Nanobody substitutions against a Limnospira HEAT repeat protein

Target, a HEAT repeat domain-containing protein from Limnospira (possibly one domain of it): MMKDKCIDELIDILETTTDERTRRRAAENLGQIGKGNKTAISALVNLLETTTDKSTRIQAAENLGQIHPELGREWLAHPFTLTKPSDSAVY

Starting nanobody: EVQLVESGGGQVETGGSLRLSCQASGSLSSLVLMAWFRQRPGKEREFVATILIKSGATTYGSSVKGRFTISRDNAKSTVYLQMNSLKPEDTAVYYCYALSGSSDSWGQGTQVTVSS

Predicted structure:
């Protein structure tokens, strides 16, 4: 119960802050307390996907490895390859 | 709640190809990613591939990179795993996985058998 409220507060920080250092700190804190929490995992995946800051992307991947090892283990070793659809190309 | 149904498994010879499909249904608006995992005989379940729903970004497990390709159709409700250059070591039950906002879901699994 208390841990879930802390997780919700950290996610709110991730989503609303304009400061990348604050965002990275929130991501690090989620990595410490969010193991197995699907809301925390989803929030870090969203951060990894949407951030344009390389340090924040690395931090998100590291913390995913801590809270969802099955998903995150390979992501630390093999960074995501962004594949934009070129002119609505078929996937 | 997201429901997942895999299909496309079967038996193929070494060097062959198969294409797995995973159709998602239910509440898809908060879908974050879809992935494939596999469980080889006597082994723990292992990561195969993932695709992020918003960006289409992908990543692969080291044992399948270069041989397998995860993709998604235009409707965003079906993901595929194209498996090329198959080896006997790829014999496993393959599971589709979906992560939504506060929950995740697993498919029932589909058997892939690669004969030598």
């Amino acid at each position: 119960m208390m841990k879930d409220k802390c997780i919700d507060e950290l996610i709110d920080i991730l989503e609303t802050t304009t400061d990348e250092r604050t965002r990275r700190r929130a991501a690090e804190n989620l990595g410490q307390i969010g193991k197995g929490n699907k809301t925390a995992i989803s929030a870090l995946v969203n951060l990894l996907e949407t951030t344009t800051d390389k340090s924040t992307r690395i931090q998100a991947a590291e913390n995913l490895g801590q809270i969802h090892p099955e998903l995150g283990r390979e992501w630390l070793a093999h960074p995501f390859t962004l594949t934009k659809p070129s002119d609505s190309a078929v996937y | 709640e997201v429901q997942l149904v895999e299909s496309g498994g079967g038996q193929v010879e070494t060097g062959g190809s198969l294409r797995l499909s995973c159709q998602a249904s239910g509440s898809l608006s908060s879908l974050v990613l879809m992935a494939w995992f596999r469980q080889r005989p006597g082994k723990e379940r292992e990561f195969v591939a993932t695709i992020l729903i918003k960006s289409g970004a992908t990543t692969y497990g080291s044992s399948v990179k270069g041989r397998f390709t995860i993709s998604r159709d235009n409707a965003k409700s079906t993901v595929y795993l194209q498996m090329n250059s198959l080896k006997p070591e790829d014999t496993a039950v393959y599971y589709c996985y979906a992560l939504s906002g506060s929950s995740d879901s697993w498919g029932q699994g589909t058997q892939v058998t690669v004969s030598s």

The site combined a helical surface with a neighbouring loop. Target V45, L71 and W75 offered hydrophobic packing, bordered by polar S42 and H68 and charged K38, E49, E70 and E74, while the loop ran through target H78 to L82. All three CDRs and part of the nanobody framework made contact. Numbering runs sequentially along each chain, with no antibody scheme, and residues are the nanobody's unless marked as the target's. The structures and every shift in binding came from computation, with nothing measured.

1. K54→R in CDR2 with G101→R in CDR3 was predicted to strengthen binding. K54 had packed on target E49 and hydrogen-bonded to it through the backbone; R54 instead bonded to target N46, a suitable partner for a guanidinium group. R101 kept glycine's backbone bond to target S42. Either substitution could have supplied the gain, and both entered the working design.

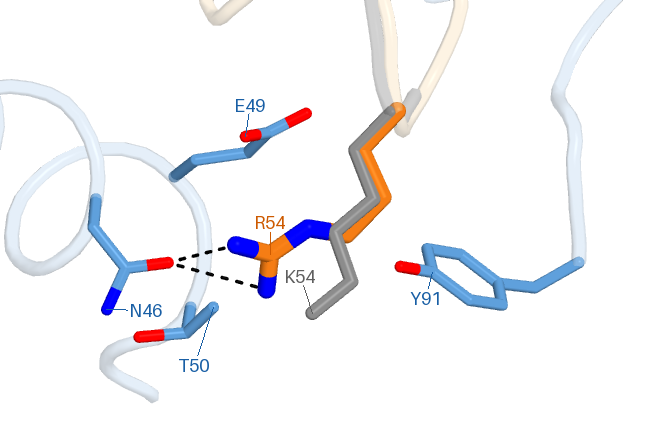
K54→R near target N46 and E49, with the old side chain gray, the new one orange and target residues blue. In every panel, a dashed line is a polar contact in that particular model; the text follows the consensus of the predictions, so the two can differ.

2. R54→T, with S102→I and S103→G in CDR3, was predicted to weaken binding greatly. R54 had bonded to target N46, while both serines only grazed target K38, and S102 also target T39 and S42. The mutant had no reliable placement on the target, so its new contacts were unknown. Like every weaker mutant, it was set aside.

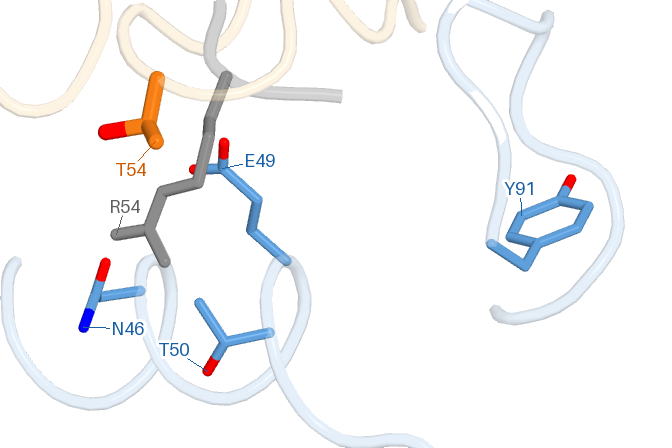
R54→T beside target N46 and E49.

3. For L33→W in CDR1 with L99→M in CDR3, the prediction was much weaker binding. L33 had lain against target V45, L71 and W75, and L99 against target I41. No dependable complex emerged. Both replacements were hydrophobic, suggesting that shape mattered too: tryptophan may have crowded its patch, or unbranched methionine fitted less snugly.

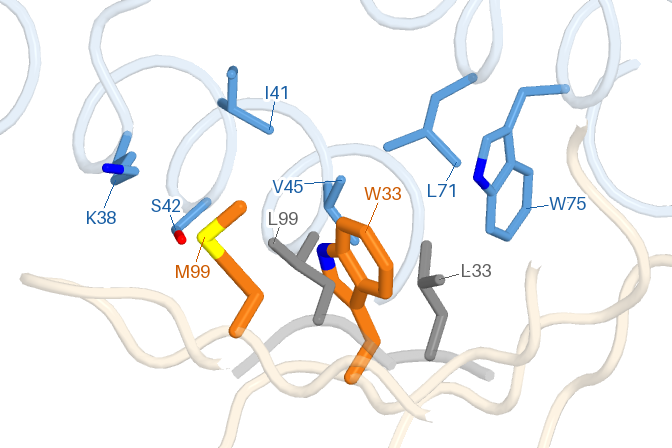
L33→W and L99→M among target I41, V45, L71 and W75.

4. Combining I53→G in CDR2 with S100→R and R101→G in CDR3 was predicted to weaken binding sharply. I53 had no consistent contact, and positions 100 and 101 had bonded to target S42 through their backbones. The mutant's position was uncertain. Since the starting G101 had made the same bond, lost contacts offered little explanation; altered loop shape was one possibility.

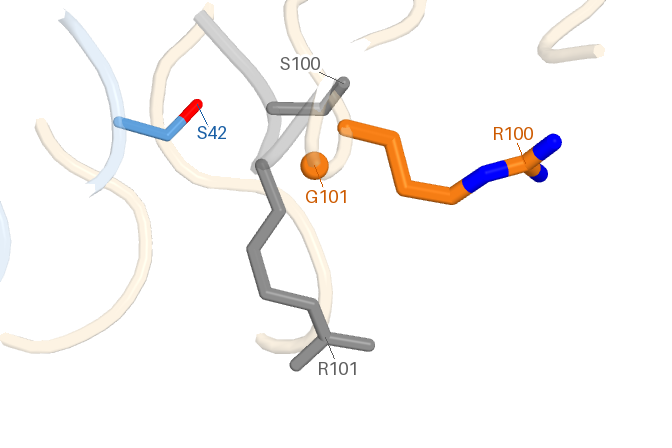
S100→R and R101→G next to target S42.

5. Much weaker binding was predicted for I53→V, R54→T and S103→G, with no trustworthy binding arrangement. Of the old residues, only R54 had a firm contact, with target N46. The last two substitutions also appeared in mutant 2, casting suspicion on that pair without separating them.

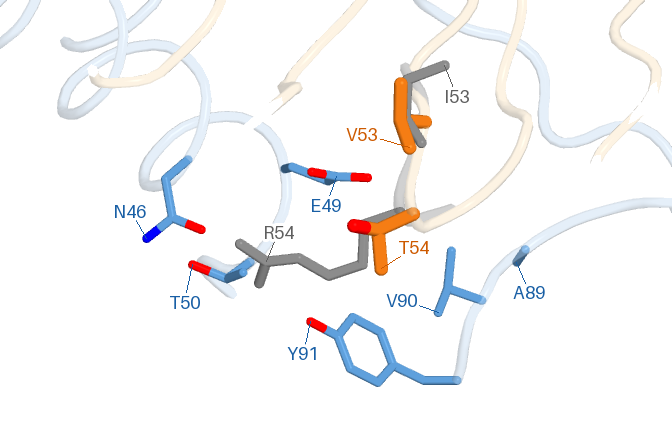
I53→V and R54→T near target N46 and E49, overlaid on the earlier design's pose.

6. L33→V with L99→T was predicted to weaken binding substantially, and the complex could not be modelled with confidence. Valine has less reach than leucine toward target V45, L71 and W75, and threonine brings a hydroxyl toward nonpolar target I41. Either could have loosened the packing.

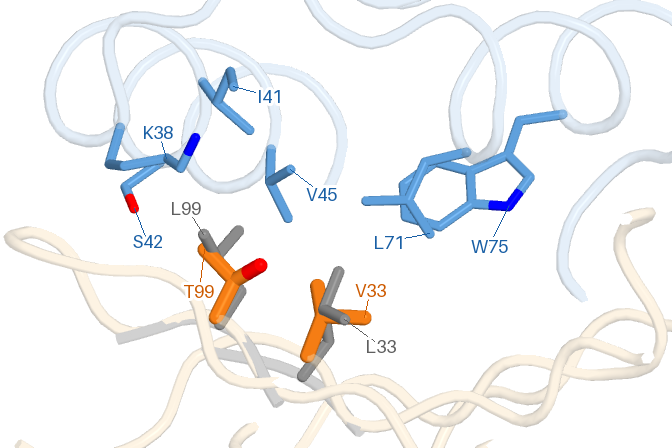
L33→V and L99→T near target I41, V45, L71 and W75, superimposed on the earlier pose.

7. Pairing L33→V with S55→G in CDR2 gave a large predicted weakening and no settled placement. Besides shortening the hydrophobic side chain at 33, it removed the S55 hydroxyl that had bonded to target E49. Glycine could in principle retain serine's backbone bond to that glutamate, but a more flexible loop might hold it poorly.

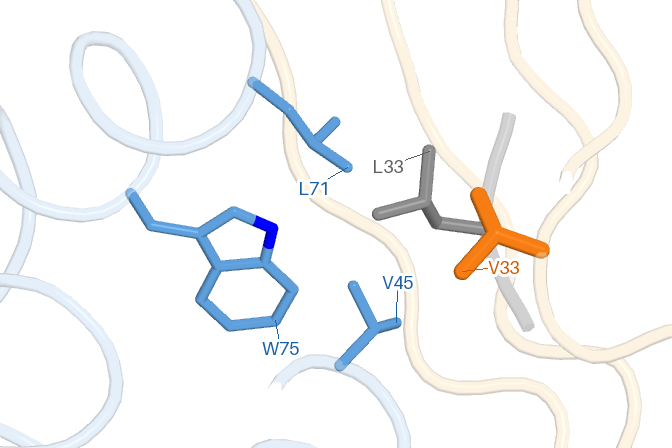
L33→V facing target V45, L71 and W75.

8. L33→V, with Y97→V and L99→S in CDR3, was predicted to weaken binding severely. Y97 had hydrogen-bonded to target H68 and rested against it and target L71; valine has neither the hydroxyl nor the ring. With both leucines also shortened, lost packing was a plausible cause, though the new contacts remained unresolved.

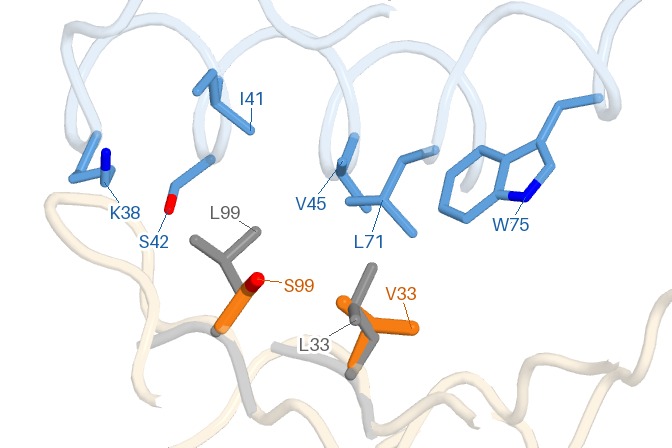
L33→V and L99→S around target I41, V45, L71 and W75, laid over the earlier pose.

9. With L52→V in CDR2 and R101→Y and D104→W in CDR3, predicted binding became far weaker. L52 had packed on target E49, W75 and F80, R101 had bonded through its backbone to target S42, and D104 had formed a salt bridge with target K38. No reliable complex was obtained. Tryptophan cannot form that bridge, although the other substitutions may have contributed.

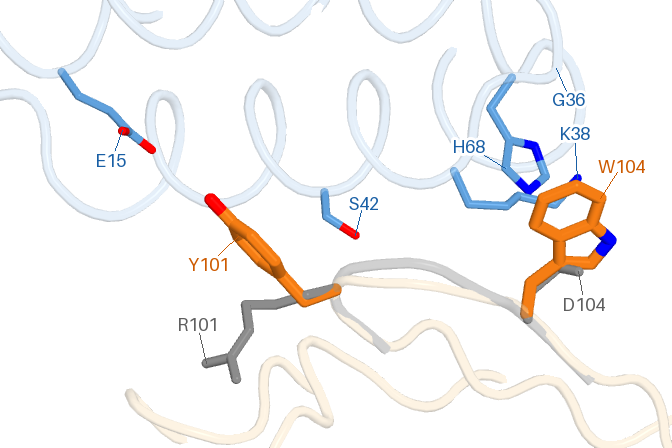
R101→Y and D104→W near target E15, K38, S42 and H68, overlaid on the earlier pose.

10. R54→S, A57→M and T59→K, all in CDR2, were predicted to strengthen binding greatly. S54 gave up the bond to target N46 and only brushed target E49, so that bond was evidently dispensable here. Where A57 had touched target F80, the longer M57 lay along target L82, T83 and K84. K59 kept threonine's packing on target W75 and its bond to the target H78 backbone, while leaving target F80, bonding to target T81 and packing on target E74, whose charge suits lysine.

The nanobody also shifted. T58 gained a backbone-to-backbone bond with target T83, L52 reached target L82, and F47 met target L71; T50 and L52 left target F80, and L33 left target W75. A fuller grip on the target loop probably outweighed these losses. All three substitutions joined the working design.

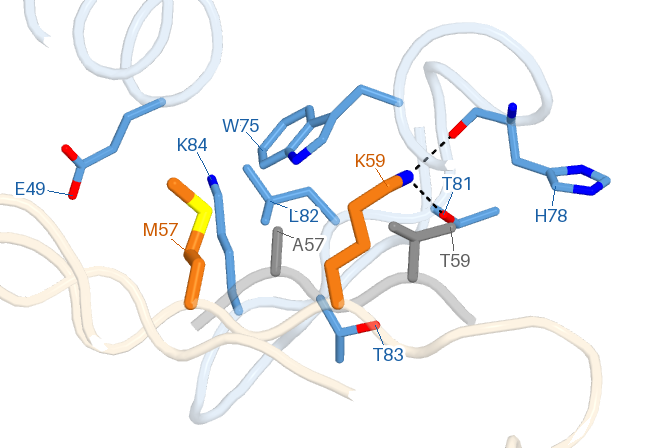
A57→M and T59→K alongside target W75, H78 and T81 to K84.

11. M57→S, K59→T and R101→V together were predicted to weaken binding markedly, leaving the placement uncertain. Serine was probably too short to replace methionine along target L82 to K84, and threonine had previously lacked lysine's contacts with target E74 and T81. R101 had used its backbone to bond to target T39 and S42, so valine's effect was harder to judge.

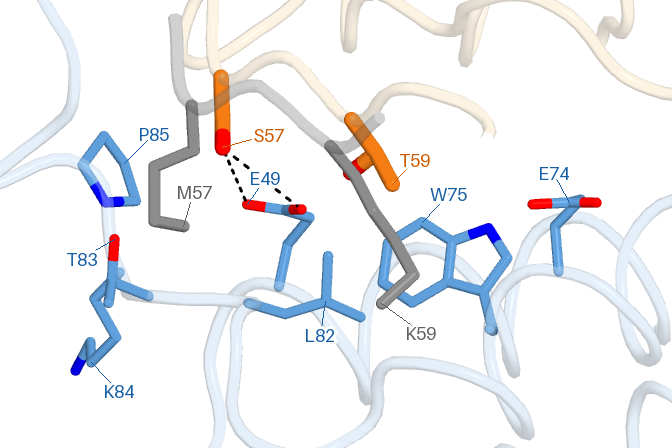
M57→S and K59→T by target E74, W75 and L82 to K84.

12. The prediction for L52→M with L99→I was a steep weakening, with no dependable complex. L52 had contacted target E49 and L82, and L99 target I41 and S42. Both substitutions preserved size and hydrophobicity, hinting that leucine's particular branching mattered at one or both positions.

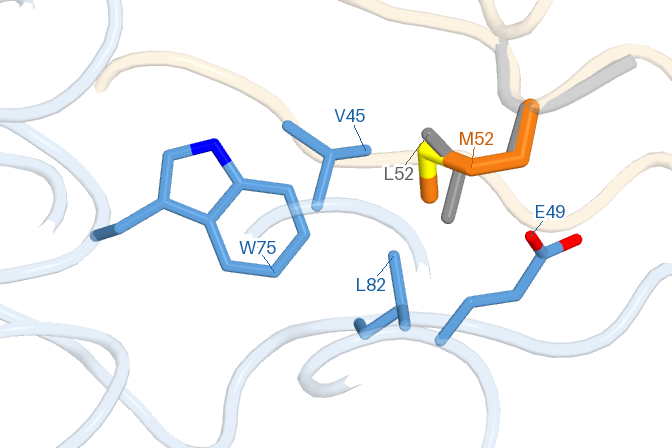
L52→M amid target V45, E49, W75 and L82, superimposed on the earlier pose.

13. S54→L with M57→A was predicted to weaken binding considerably. L54 packed on target E49, which serine had scarcely reached, but A57 made no lasting contact where methionine had covered target L82, T83 and K84. F47 also lost target L71. The missing methionine packing was a likely cause, though placing leucine against a carboxylate may have cost something too.

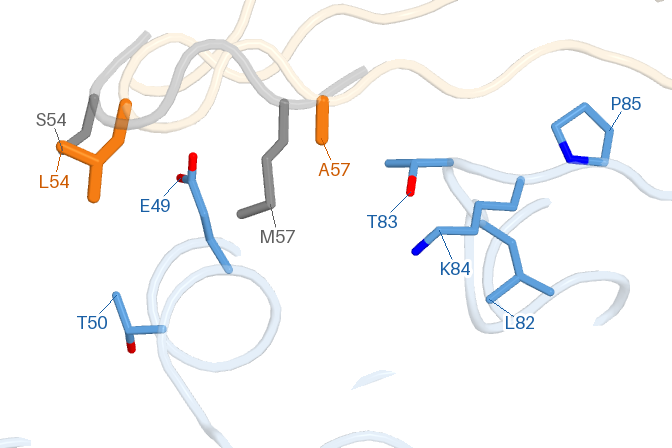
S54→L and M57→A near target E49 and L82 to K84.

14. Stronger binding was predicted for V32→T in CDR1 with D104→E in CDR3. Threonine, shaped much like valine, kept the packing on target V45 and added packing and a hydrogen bond to target S42. Glutamate kept the salt bridge to target K38 and, one carbon longer, also bonded to target H68. Elsewhere, S54 bonded to target E49, and R101 traded its backbone bond to target S42 for packing there and another bond to target T39. F47 lost packing on target L71, and Y97 on target H68. Adding polar bonds while preserving the old roles probably helped, and both substitutions entered the working design.

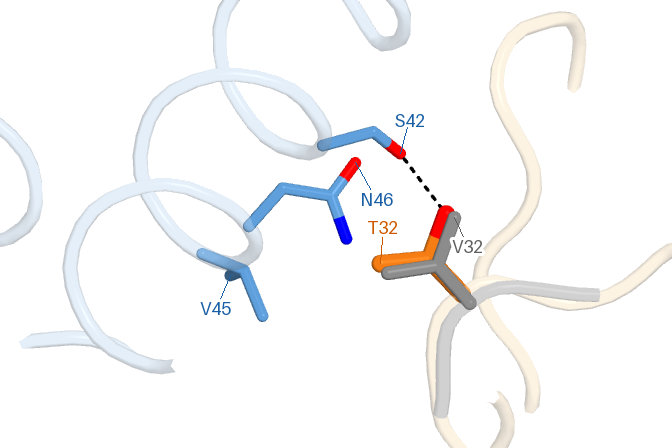
V32→T beside target S42, V45 and N46.

15. K59→R with L99→M was predicted to weaken binding greatly, and no convincing placement was found. K59 had packed on target E74 and W75 and bonded to target H78 and T81; arginine keeps the charge but has a broader tip. L99→M, replacing the leucine against target I41 and S42, recurred from mutant 3, so arginine could not be singled out.

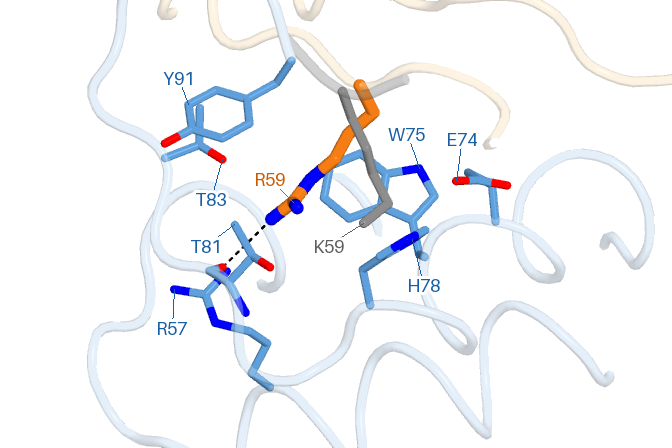
K59→R among target E74, W75, H78 and T81.

16. L33→V, L52→H and Y97→E led to far weaker predicted binding and an unresolved complex. L33 had packed on target V45 and L71, L52 on target E49, W75 and L82, and Y97 had bonded to target H68. Shorter or more polar side chains may have disrupted this largely hydrophobic surface.

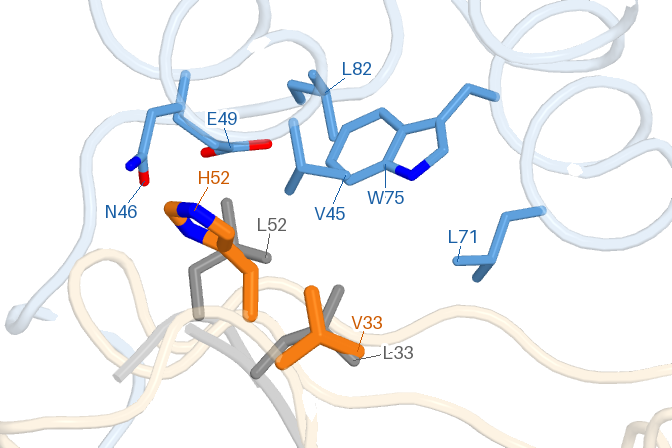
L33→V and L52→H near target V45, E49, L71, W75 and L82.

Mutant 14 was the best design overall, with a confidently modelled interface and much stronger predicted binding than the start. It carried V32→T, K54→S, A57→M, T59→K, G101→R and D104→E. In its final model, R101 also formed a salt bridge with target E15, bonded to target N46 and packed on target A43.

Final nanobody: EVQLVESGGGQVETGGSLRLSCQASGSLSSLTLMAWFRQRPGKEREFVATILISSGMTKYGSSVKGRFTISRDNAKSTVYLQMNSLKPEDTAVYYCYALSRSSESWGQGTQVTVSS

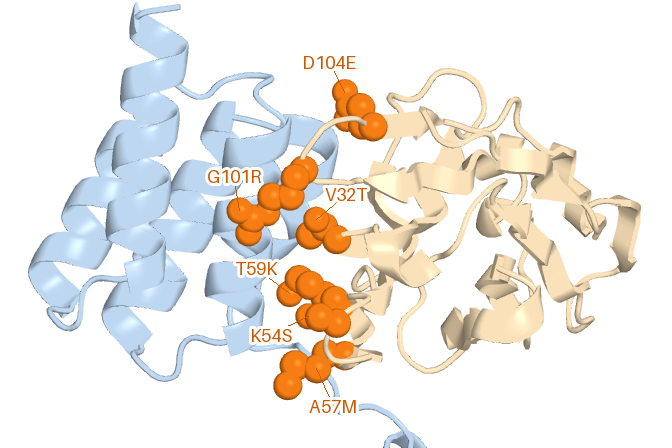
The final complex, with the target pale blue, the nanobody pale orange and side chains differing from the start as orange spheres.

The predictions favored a hydrophobic centre: L33 on target V45 and L71, L52 on target W75 and L82, and L99 on target I41. Framework F37 and F47 added packing, and R45 paired with target E70. Along the target loop, they favored a long nonpolar side chain at 57, lysine at 59 and the backbone bond from T58. Around the edge, they favored hydroxyls at 32 for target S42, at 54 and 55 for target E49 and at 97 for target H68, with arginine at 101 near target E15 and glutamate at 104 for target K38.

They disfavored mutants that replaced any of the three leucines, even conservatively, shortened M57, or removed the charge at 104. Because substitutions always came in groups, these preferences describe combinations more securely than single residues.